The target is a putative pre-16S rRNA nuclease from Candidatus Uhrbacteria bacterium.

Target sequence: MTLLGLDYGTKKIGLALAEGKLAVPLRVVRYETRRELREIIRTACDEHDARTIVVGIPRPLRGGASAQTKAAEEFVAWLRREISLPVVTEDERLTTAFAKRLMRDWKGKADDDAVAAALILQTYIERHAGRESRG

Starting nanobody, numbered sequentially along the chain: QVQLVESGGGLVQAGGSLRLSCAASGYTDGILAVGWFRQAPGKEREGVAAMFLEVGFTLYADSVKGRFTISRDKGKNTVYLQMDSLKPEDTATYYCAALVAVGDYEGEIHWGQGTQVTVSS

Co-folded model of the target and the binder:
């Protein structure tokens, strides 16, 4: 089963894939319109035979919702209307922001949003493996 | 305060191996990720490998994939970089870096002093 991980941004989107227990960064794609964004996601799903889409939701550690939280939730609602595949969310704690902080010194060699998407996806995988395997 | 000490550098012939160590001391409970970076003379510092400790996620520069392996020994607060099939272009000063949580929403990067790796042809 292939999972597609997304790190949503208003001008670009980070993509990652997992075909088992390991998430890997795929790419970052820039877009201008929602139509372009839909096609990027559909194409990635078709090319990699993705069965589920995982979207990170940035949330403050103290709870509640930020403007970024609401934008991501609106994106998920929109995506669920546009794509027939299951769309699930993963609470994207500050680890994504920390990953991007570290990647600034990685500079010029990696797509930080694709790494963030892979972290989102890996966190989802570990949470579901832990819940199912805790017997 | 987190303190990082690298060791294991040295001179090695091409095709050889080295294992770098990064020992962390002080306030280690706040470490979220540990990474290895390198800088050759006249070049910008570049990322080599990183490990995000909570989920075990690892990341490698394309130039080292399949040759280098990052690992940890939680009991000793130590992260390792196993470097195999070394090439002259791997010659650089290697730095350990730790991403440390500072409060709920911020992280700081702490750097070690570096260890020299020289790969002769």

Every structure and every effect on binding described here was computed rather than measured.

## Design 1: F52Y+Y105E

The binder's F52, in CDR2, lay against target A99, L102 and L119, while its Y105, in CDR3, rested on target P60. As far as predicted binding went, F52Y+Y105E was neutral, and the starting nanobody remained the baseline. Y52 kept only L119, and E105 shifted to target L94. A new contact between binder F57 and target V115 may have offset the losses.

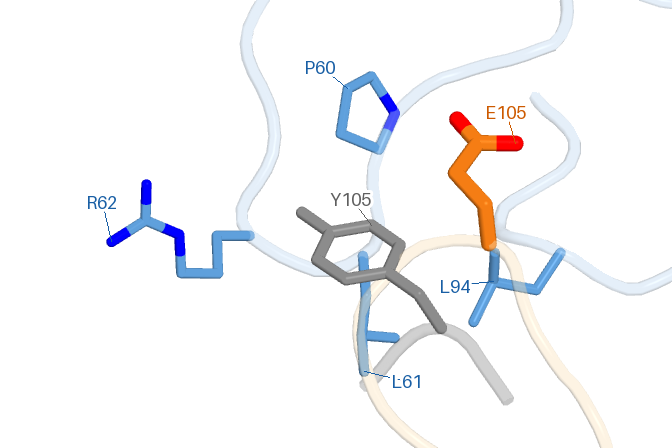
Y105E near target P60, L61, R62 and L94, with the old side chain gray, the new one orange and target residues blue. The close-ups each come from a single predicted structure, whose polar contacts are dashed; the text goes by what most predictions agree on, which may be fewer bonds.

## Design 2: L99V

L99, in the binder's CDR3, sat against target F98 and R101. The predicted effect of L99V on binding was an improvement, making this the baseline. Valine kept both partners and added target L102, suggesting that the shorter, branched side chain fitted this stretch of helix more snugly.

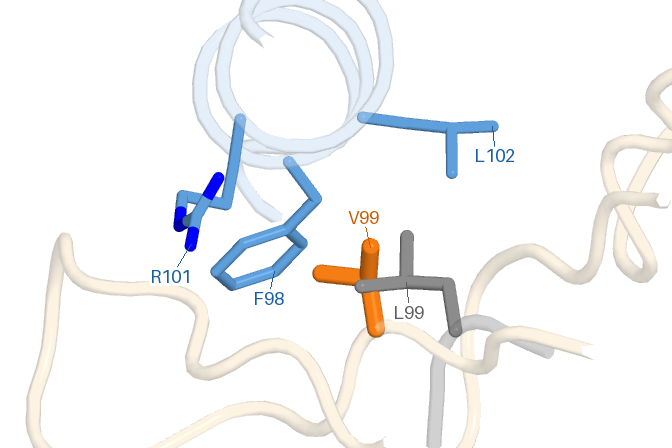
L99V beside target F98, R101 and L102.

## Design 3: D104P+I109T

In CDR3, D104 touched target P60 and formed a salt bridge with R62, while I109 leaned on target R101. When D104P+I109T was modeled, the complex was destabilized, so neither swap was kept. P104 met target L61 but had no charge to pair with R62, and the smaller, polar T109 only grazed R101 and D105. Either loss could have been responsible.

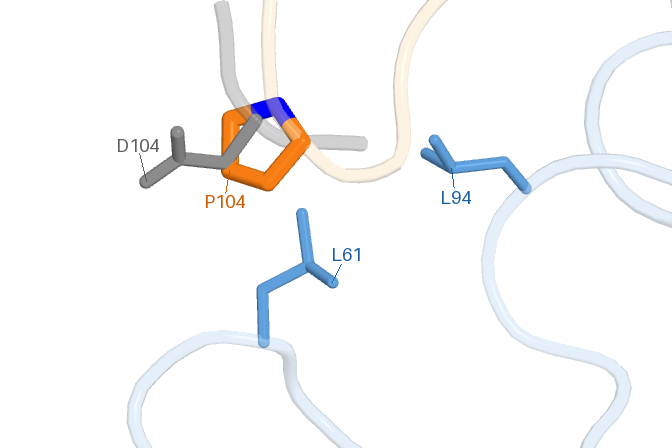
D104P near target L61 and L94, with the old binder superimposed on the new pose.

## Design 4: F52N+G107V

Binder F52 covered target A99, L102 and L119, whereas G107, in CDR3, just brushed target F98 and R101. Carrying F52N+G107V, the binder was severely impaired in predicted binding, and the baseline stood. The model could not place it reliably, so there were no new contacts to interpret. Putting a small polar group on a hydrophobic patch was a plausible cause, though F52N was not tested alone.

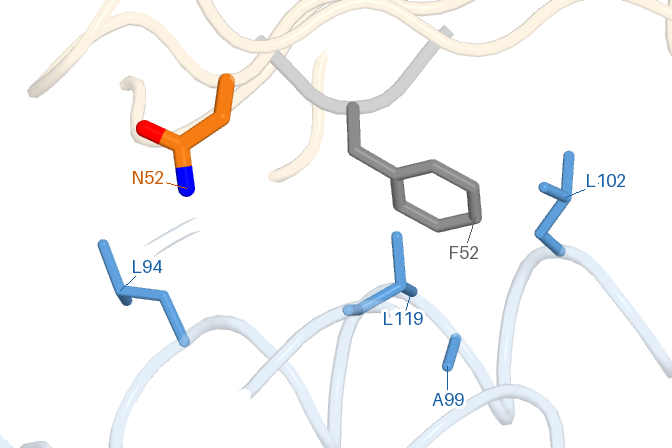
F52N with target L94, A99, L102 and L119.

## Design 5: F57Y+D104K

F57, in CDR2, rested on target A118 and L119, and binder D104 paired with target R62. With F57Y+D104K, predicted binding weakened, and both swaps were dropped. Y57 gained target L22 and Q122, plus a hydrogen bond to the backbone of A23. K104, however, lost the salt bridge and only skimmed target L61 and L94. Reversing the charge near an arginine probably cost more than the tyrosine offered.

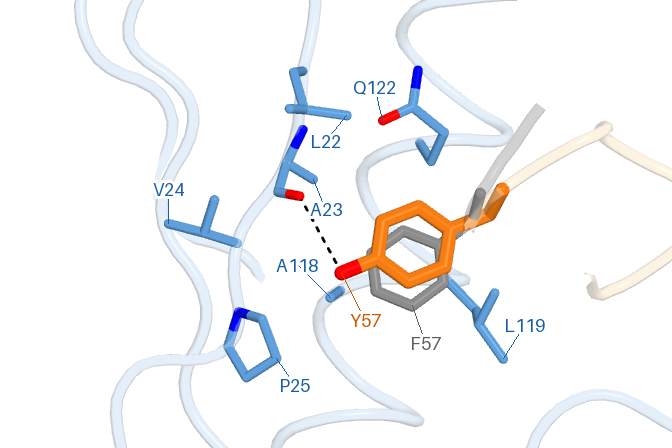
F57Y among target L22, A23, A118, L119 and Q122.

## Design 6: F52W+F57W+A101E

The binder's two CDR2 phenylalanines shared target L119, while A101, in CDR3, lightly touched target L61 and F98. Predicted engagement by the F52W+F57W+A101E variant was essentially unchanged, as was the baseline. Both tryptophans reached target V115, and W57 added P25, Q122 and a hydrogen bond to the A23 backbone. E101 settled against target F98, where the cost of burying a charge may have canceled those gains.

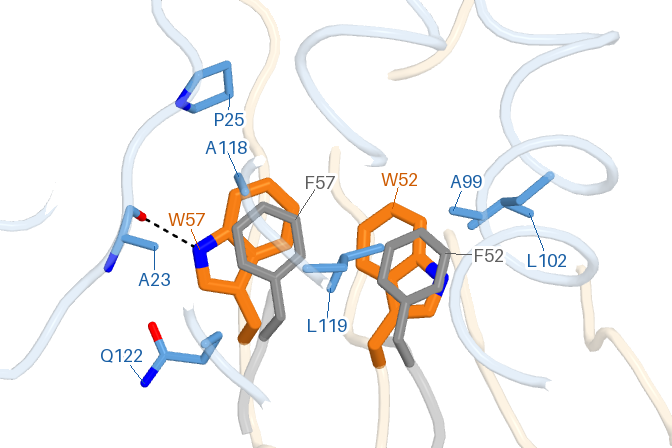
F57W and F52W with target A23, P25, A99, L102, L119 and Q122.

## Design 7: F52W+F57W+Y105M

The same two phenylalanines were swapped, this time alongside binder Y105, which touched target P60 and L94. For predicted binding, F52W+F57W+Y105M was beneficial, and it became the baseline. W52 spread across target F98, A99, L102, M103, V115 and L119. W57 repeated its contacts from design 6, and M105 met target P58. The larger rings probably covered the hydrophobic surface better, but the advantage over design 6 could have come from adding methionine, omitting glutamate or both.

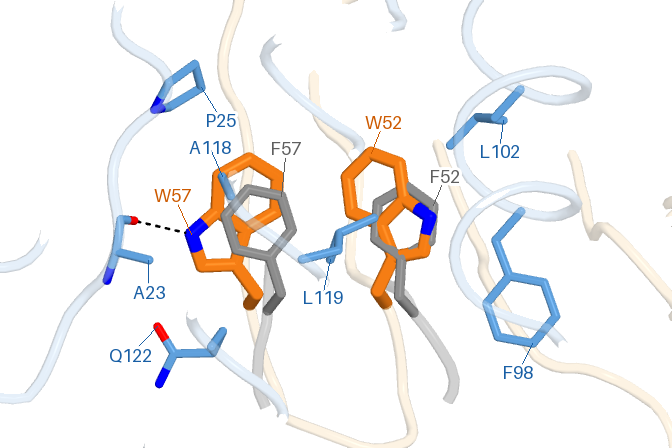
F57W and F52W against target A23, P25, F98, L102, L119 and Q122.

## Design 8: L32N+G107V

L32, in CDR1, contacted target L94 and F98, while binder G107 made only glancing contact with target A97 and R101. Judged against the baseline, the computed effect of L32N+G107V was an improvement, and both swaps were carried forward.

N32 kept only F98, but V107 nestled against L94, A97, F98 and R101, apparently filling space that glycine had left empty. Binder D104 also gained a backbone-to-backbone hydrogen bond with target L61. Valine's fit here pointed to F52N as the likelier problem in design 4.

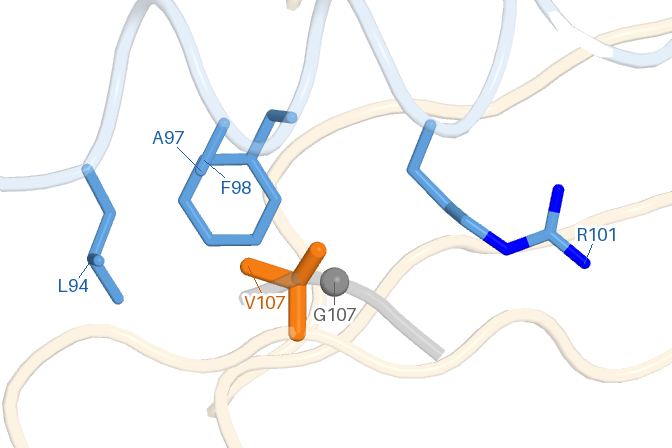
G107V beside target L94, A97, F98 and R101.

## Design 9: L59F+D104R+I109V

L59, in CDR2, lay on target M103 and W106. Binder D104 held the target's P60–R62 loop through packing, hydrogen bonds and its salt bridge, and I109 touched target R101. Modeling L59F+D104R+I109V gave a less stable complex, and the swaps were discarded. F59 added target A110 and V115, and V109 kept R101. R104 still hydrogen-bonded to the loop's backbone but lost the salt bridge, again implicating the charge.

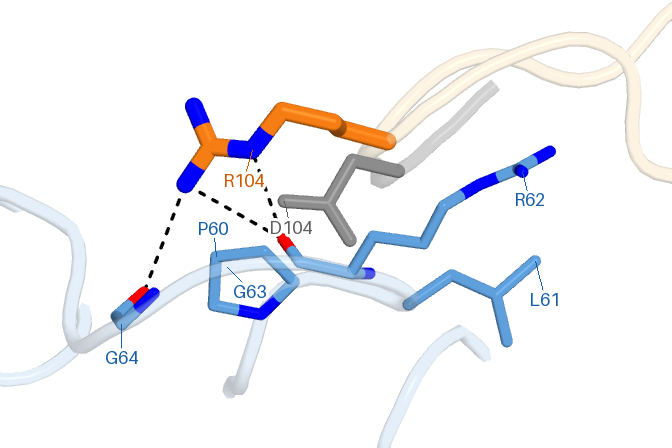
D104R along the target loop from P60 to G64.

## Design 10: V55T

V55, in CDR2, sat against target Q122, T123 and E126. Carrying V55T, the binder was about unchanged in predicted binding, so valine stayed. Threonine kept the same neighbors, as might be expected of a similarly shaped side chain on a polar surface.

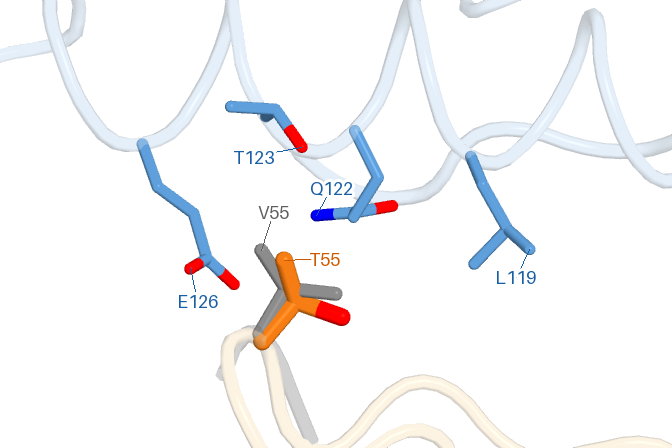
V55T next to target L119, Q122, T123 and E126.

## Design 11: L59V+V99W+V100A

Binder L59 touched target M103 and W106. In CDR3, V99 fitted against target F98, R101 and L102, and V100 grazed F98. With L59V+V99W+V100A, predicted binding weakened sharply, and none was retained.

V59 lost M103, and A100 had no stable contact. W99 gained a hydrogen bond to target D105, but binder N32, F37 and W52 lost target F98, L102 and A99, respectively. The bulky ring may have pushed the surrounding interface out of place.

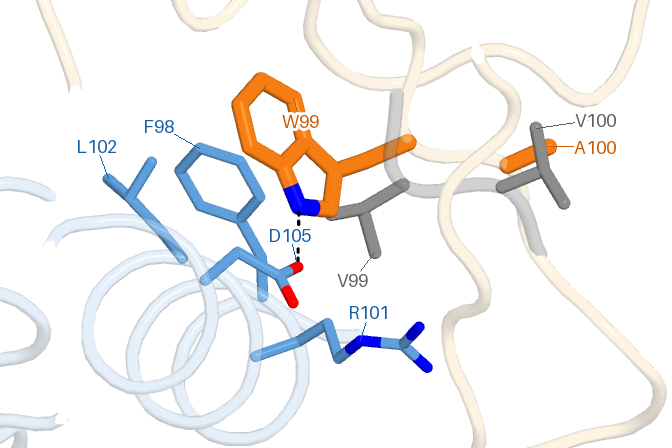
V99W and V100A near target F98, R101, L102 and D105.

## Design 12: W52F+W57V+V107G

The binder's tryptophans covered the target's hydrophobic face around L119, and V107 sat against target L94, A97, F98 and R101. Predicted engagement by the W52F+W57V+V107G variant fell steeply, leaving the baseline in place. F52 gave up F98 and V115, V57 kept only L119 and Q122, and G107 scarcely reached the target. Shrinking all three side chains probably removed too much packing.

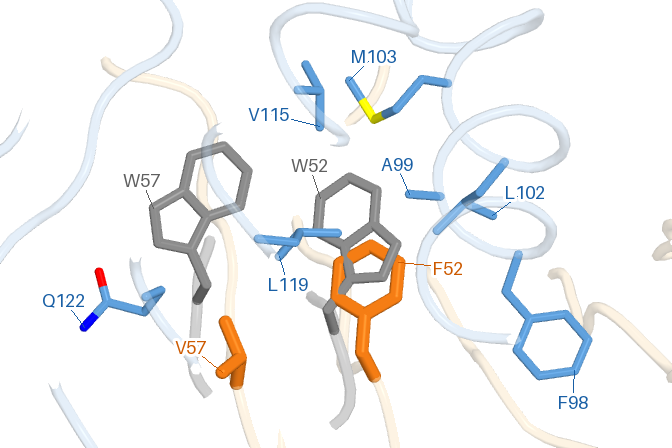
W52F and W57V with target F98, A99, L102, V115, L119 and Q122.

## Design 13: W57I+V107G

Binder W57 stretched from target A23 and P25 to Q122, while V107 filled the space beside target F98. For predicted binding, W57I+V107G was strongly detrimental and was set aside. I57 lost the A23 hydrogen bond along with P25, V115 and A118, and G107 again made only faint contact. Keeping binder W52 evidently could not make up for the pair.

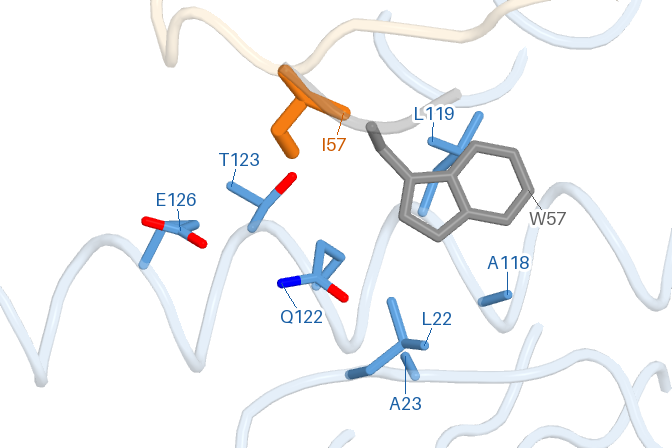
W57I near target A23, A118, L119 and Q122.

## Design 14: G30N+V55L+W57Y

G30, in CDR1, just brushed target F98. Binder V55 touched target Q122, T123 and E126, and W57 hydrogen-bonded to target A23. The predicted effect of G30N+V55L+W57Y was neutral, and the baseline held. N30 made no lasting contact, and L55 lost E126. Y57 preserved the hydrogen bond and met target L22, A23, L119 and Q122, suggesting that another aromatic hydrogen-bond donor could stand in for tryptophan.

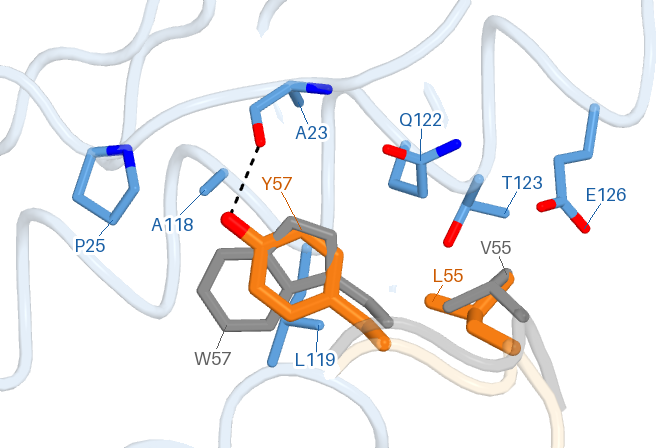
W57Y and V55L with target A23, P25, L119, Q122, T123 and E126.

## Design 15: L59I

Binder L59 rested on target M103 and W106. When L59I was modeled, the complex was destabilized, so leucine stayed. Isoleucine touched the same residues, and the contacts did not explain the drop. Branching closer to the backbone may have fitted less comfortably.

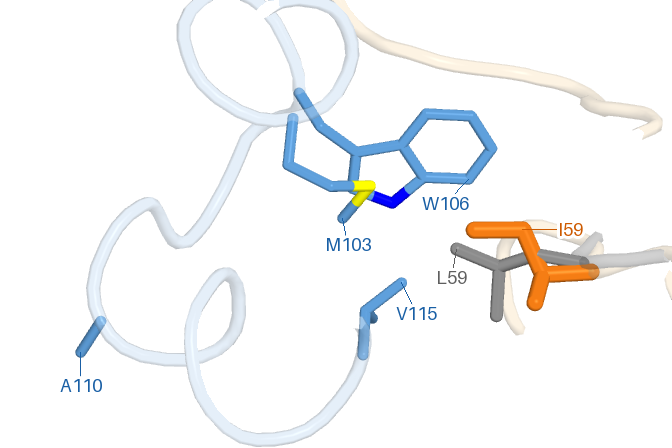
L59I beside target M103, W106, A110 and V115.

## Design 16: W57I+V99L+M105Y

Binder W57 bridged target A23 and the helix around L119, V99 touched target F98, R101 and L102, and M105 lay on target P60. Carrying W57I+V99L+M105Y, the binder was greatly impaired in predicted binding and was not adopted. L99 kept its partners, and Y105 added target R59 and a hydrogen bond to S66. I57 again retained only L119 and Q122, making it the leading suspect, although V99L also undid an earlier gain.

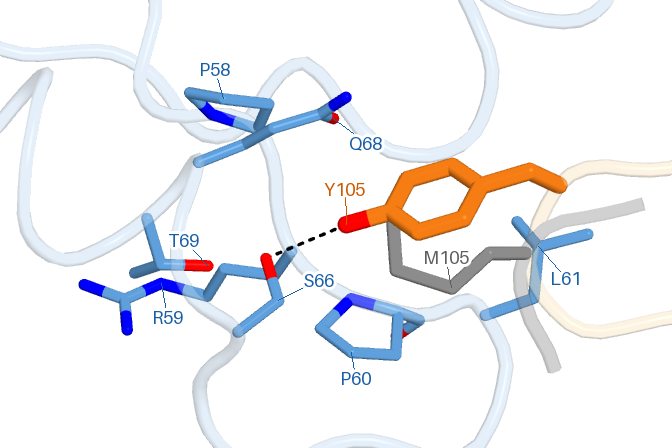
M105Y near target P58, R59, P60 and S66.

## Design 17: V100P

Binder V100 made only slight contact with target F98. With V100P, predicted binding dropped sharply, and valine was kept. Proline grazed F98 too, but binder D104 lost its packing on target P60 and R62 and its backbone-to-backbone hydrogen bond with L61. Proline's rigid backbone probably reshaped CDR3, disturbing contacts farther along the loop.

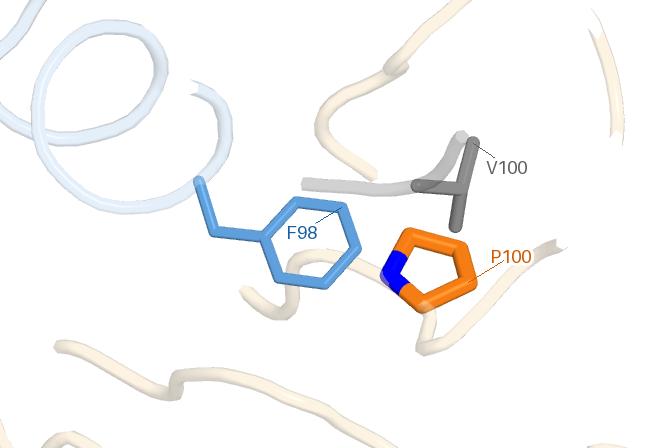
V100P next to target F98.

## Design 18: L59Y

Binder L59 sat against target M103 and W106. Predicted engagement by the L59Y variant held about steady, so the baseline was unchanged. Tyrosine kept both contacts and reached target P25 and V115. There seemed to be room for a ring, though filling it brought no clear benefit.

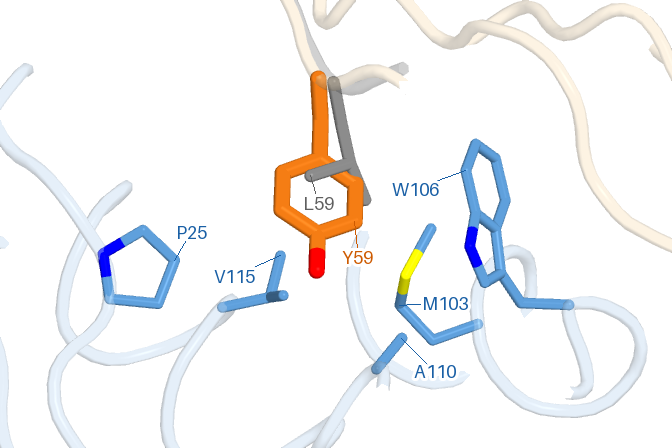
L59Y among target P25, M103, W106 and V115.

## What this target wants

The best overall was design 8, which carried L32N+F52W+F57W+L99V+Y105M+G107V. Its modeled interface was confident, and its predicted binding was far better than the starting nanobody's.

Final sequence: QVQLVESGGGLVQAGGSLRLSCAASGYTDGINAVGWFRQAPGKEREGVAAMWLEVGWTLYADSVKGRFTISRDKGKNTVYLQMDSLKPEDTATYYCAAVVAVGDMEVEIHWGQGTQVTVSS

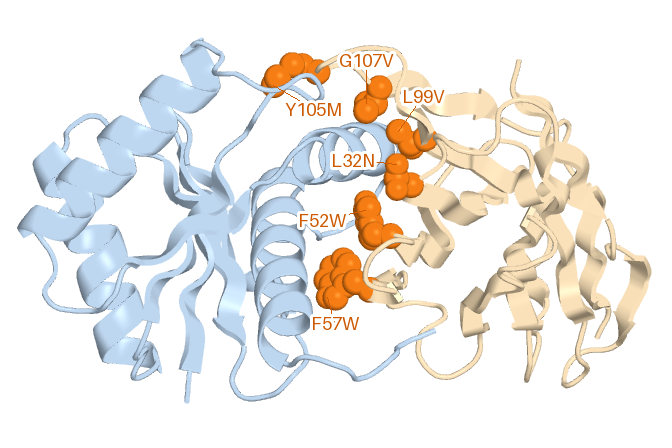
The whole final complex, with the target pale blue, the binder pale orange and the side chains that differ from the start as orange spheres.

The predictions favored large aromatics in CDR2: tryptophan at binder position 52, covering target F98, A99, L102, V115 and L119, and tryptophan or perhaps tyrosine at 57, reaching the target's A23 backbone. Position 59 suited leucine or tyrosine against target M103 and W106, while 55 tolerated modest changes.

In CDR3, they favored compact valines at 99 and 107 around target F98 and R101, and aspartate at 104 facing target R62. The individual contributions of binder N32 and M105 remained unresolved. Framework residues completed the modeled interface, with binder F37 on target L102, D105 and W106, and binder E44 forming a salt bridge with target K107.

The clearest things to avoid, each tested alone, were proline at binder position 100 and isoleucine at 59. Combined swaps also argued against a small polar residue at 52, valine or isoleucine at 57, tryptophan at 99, a return to glycine at 107 and giving up the negative charge at 104.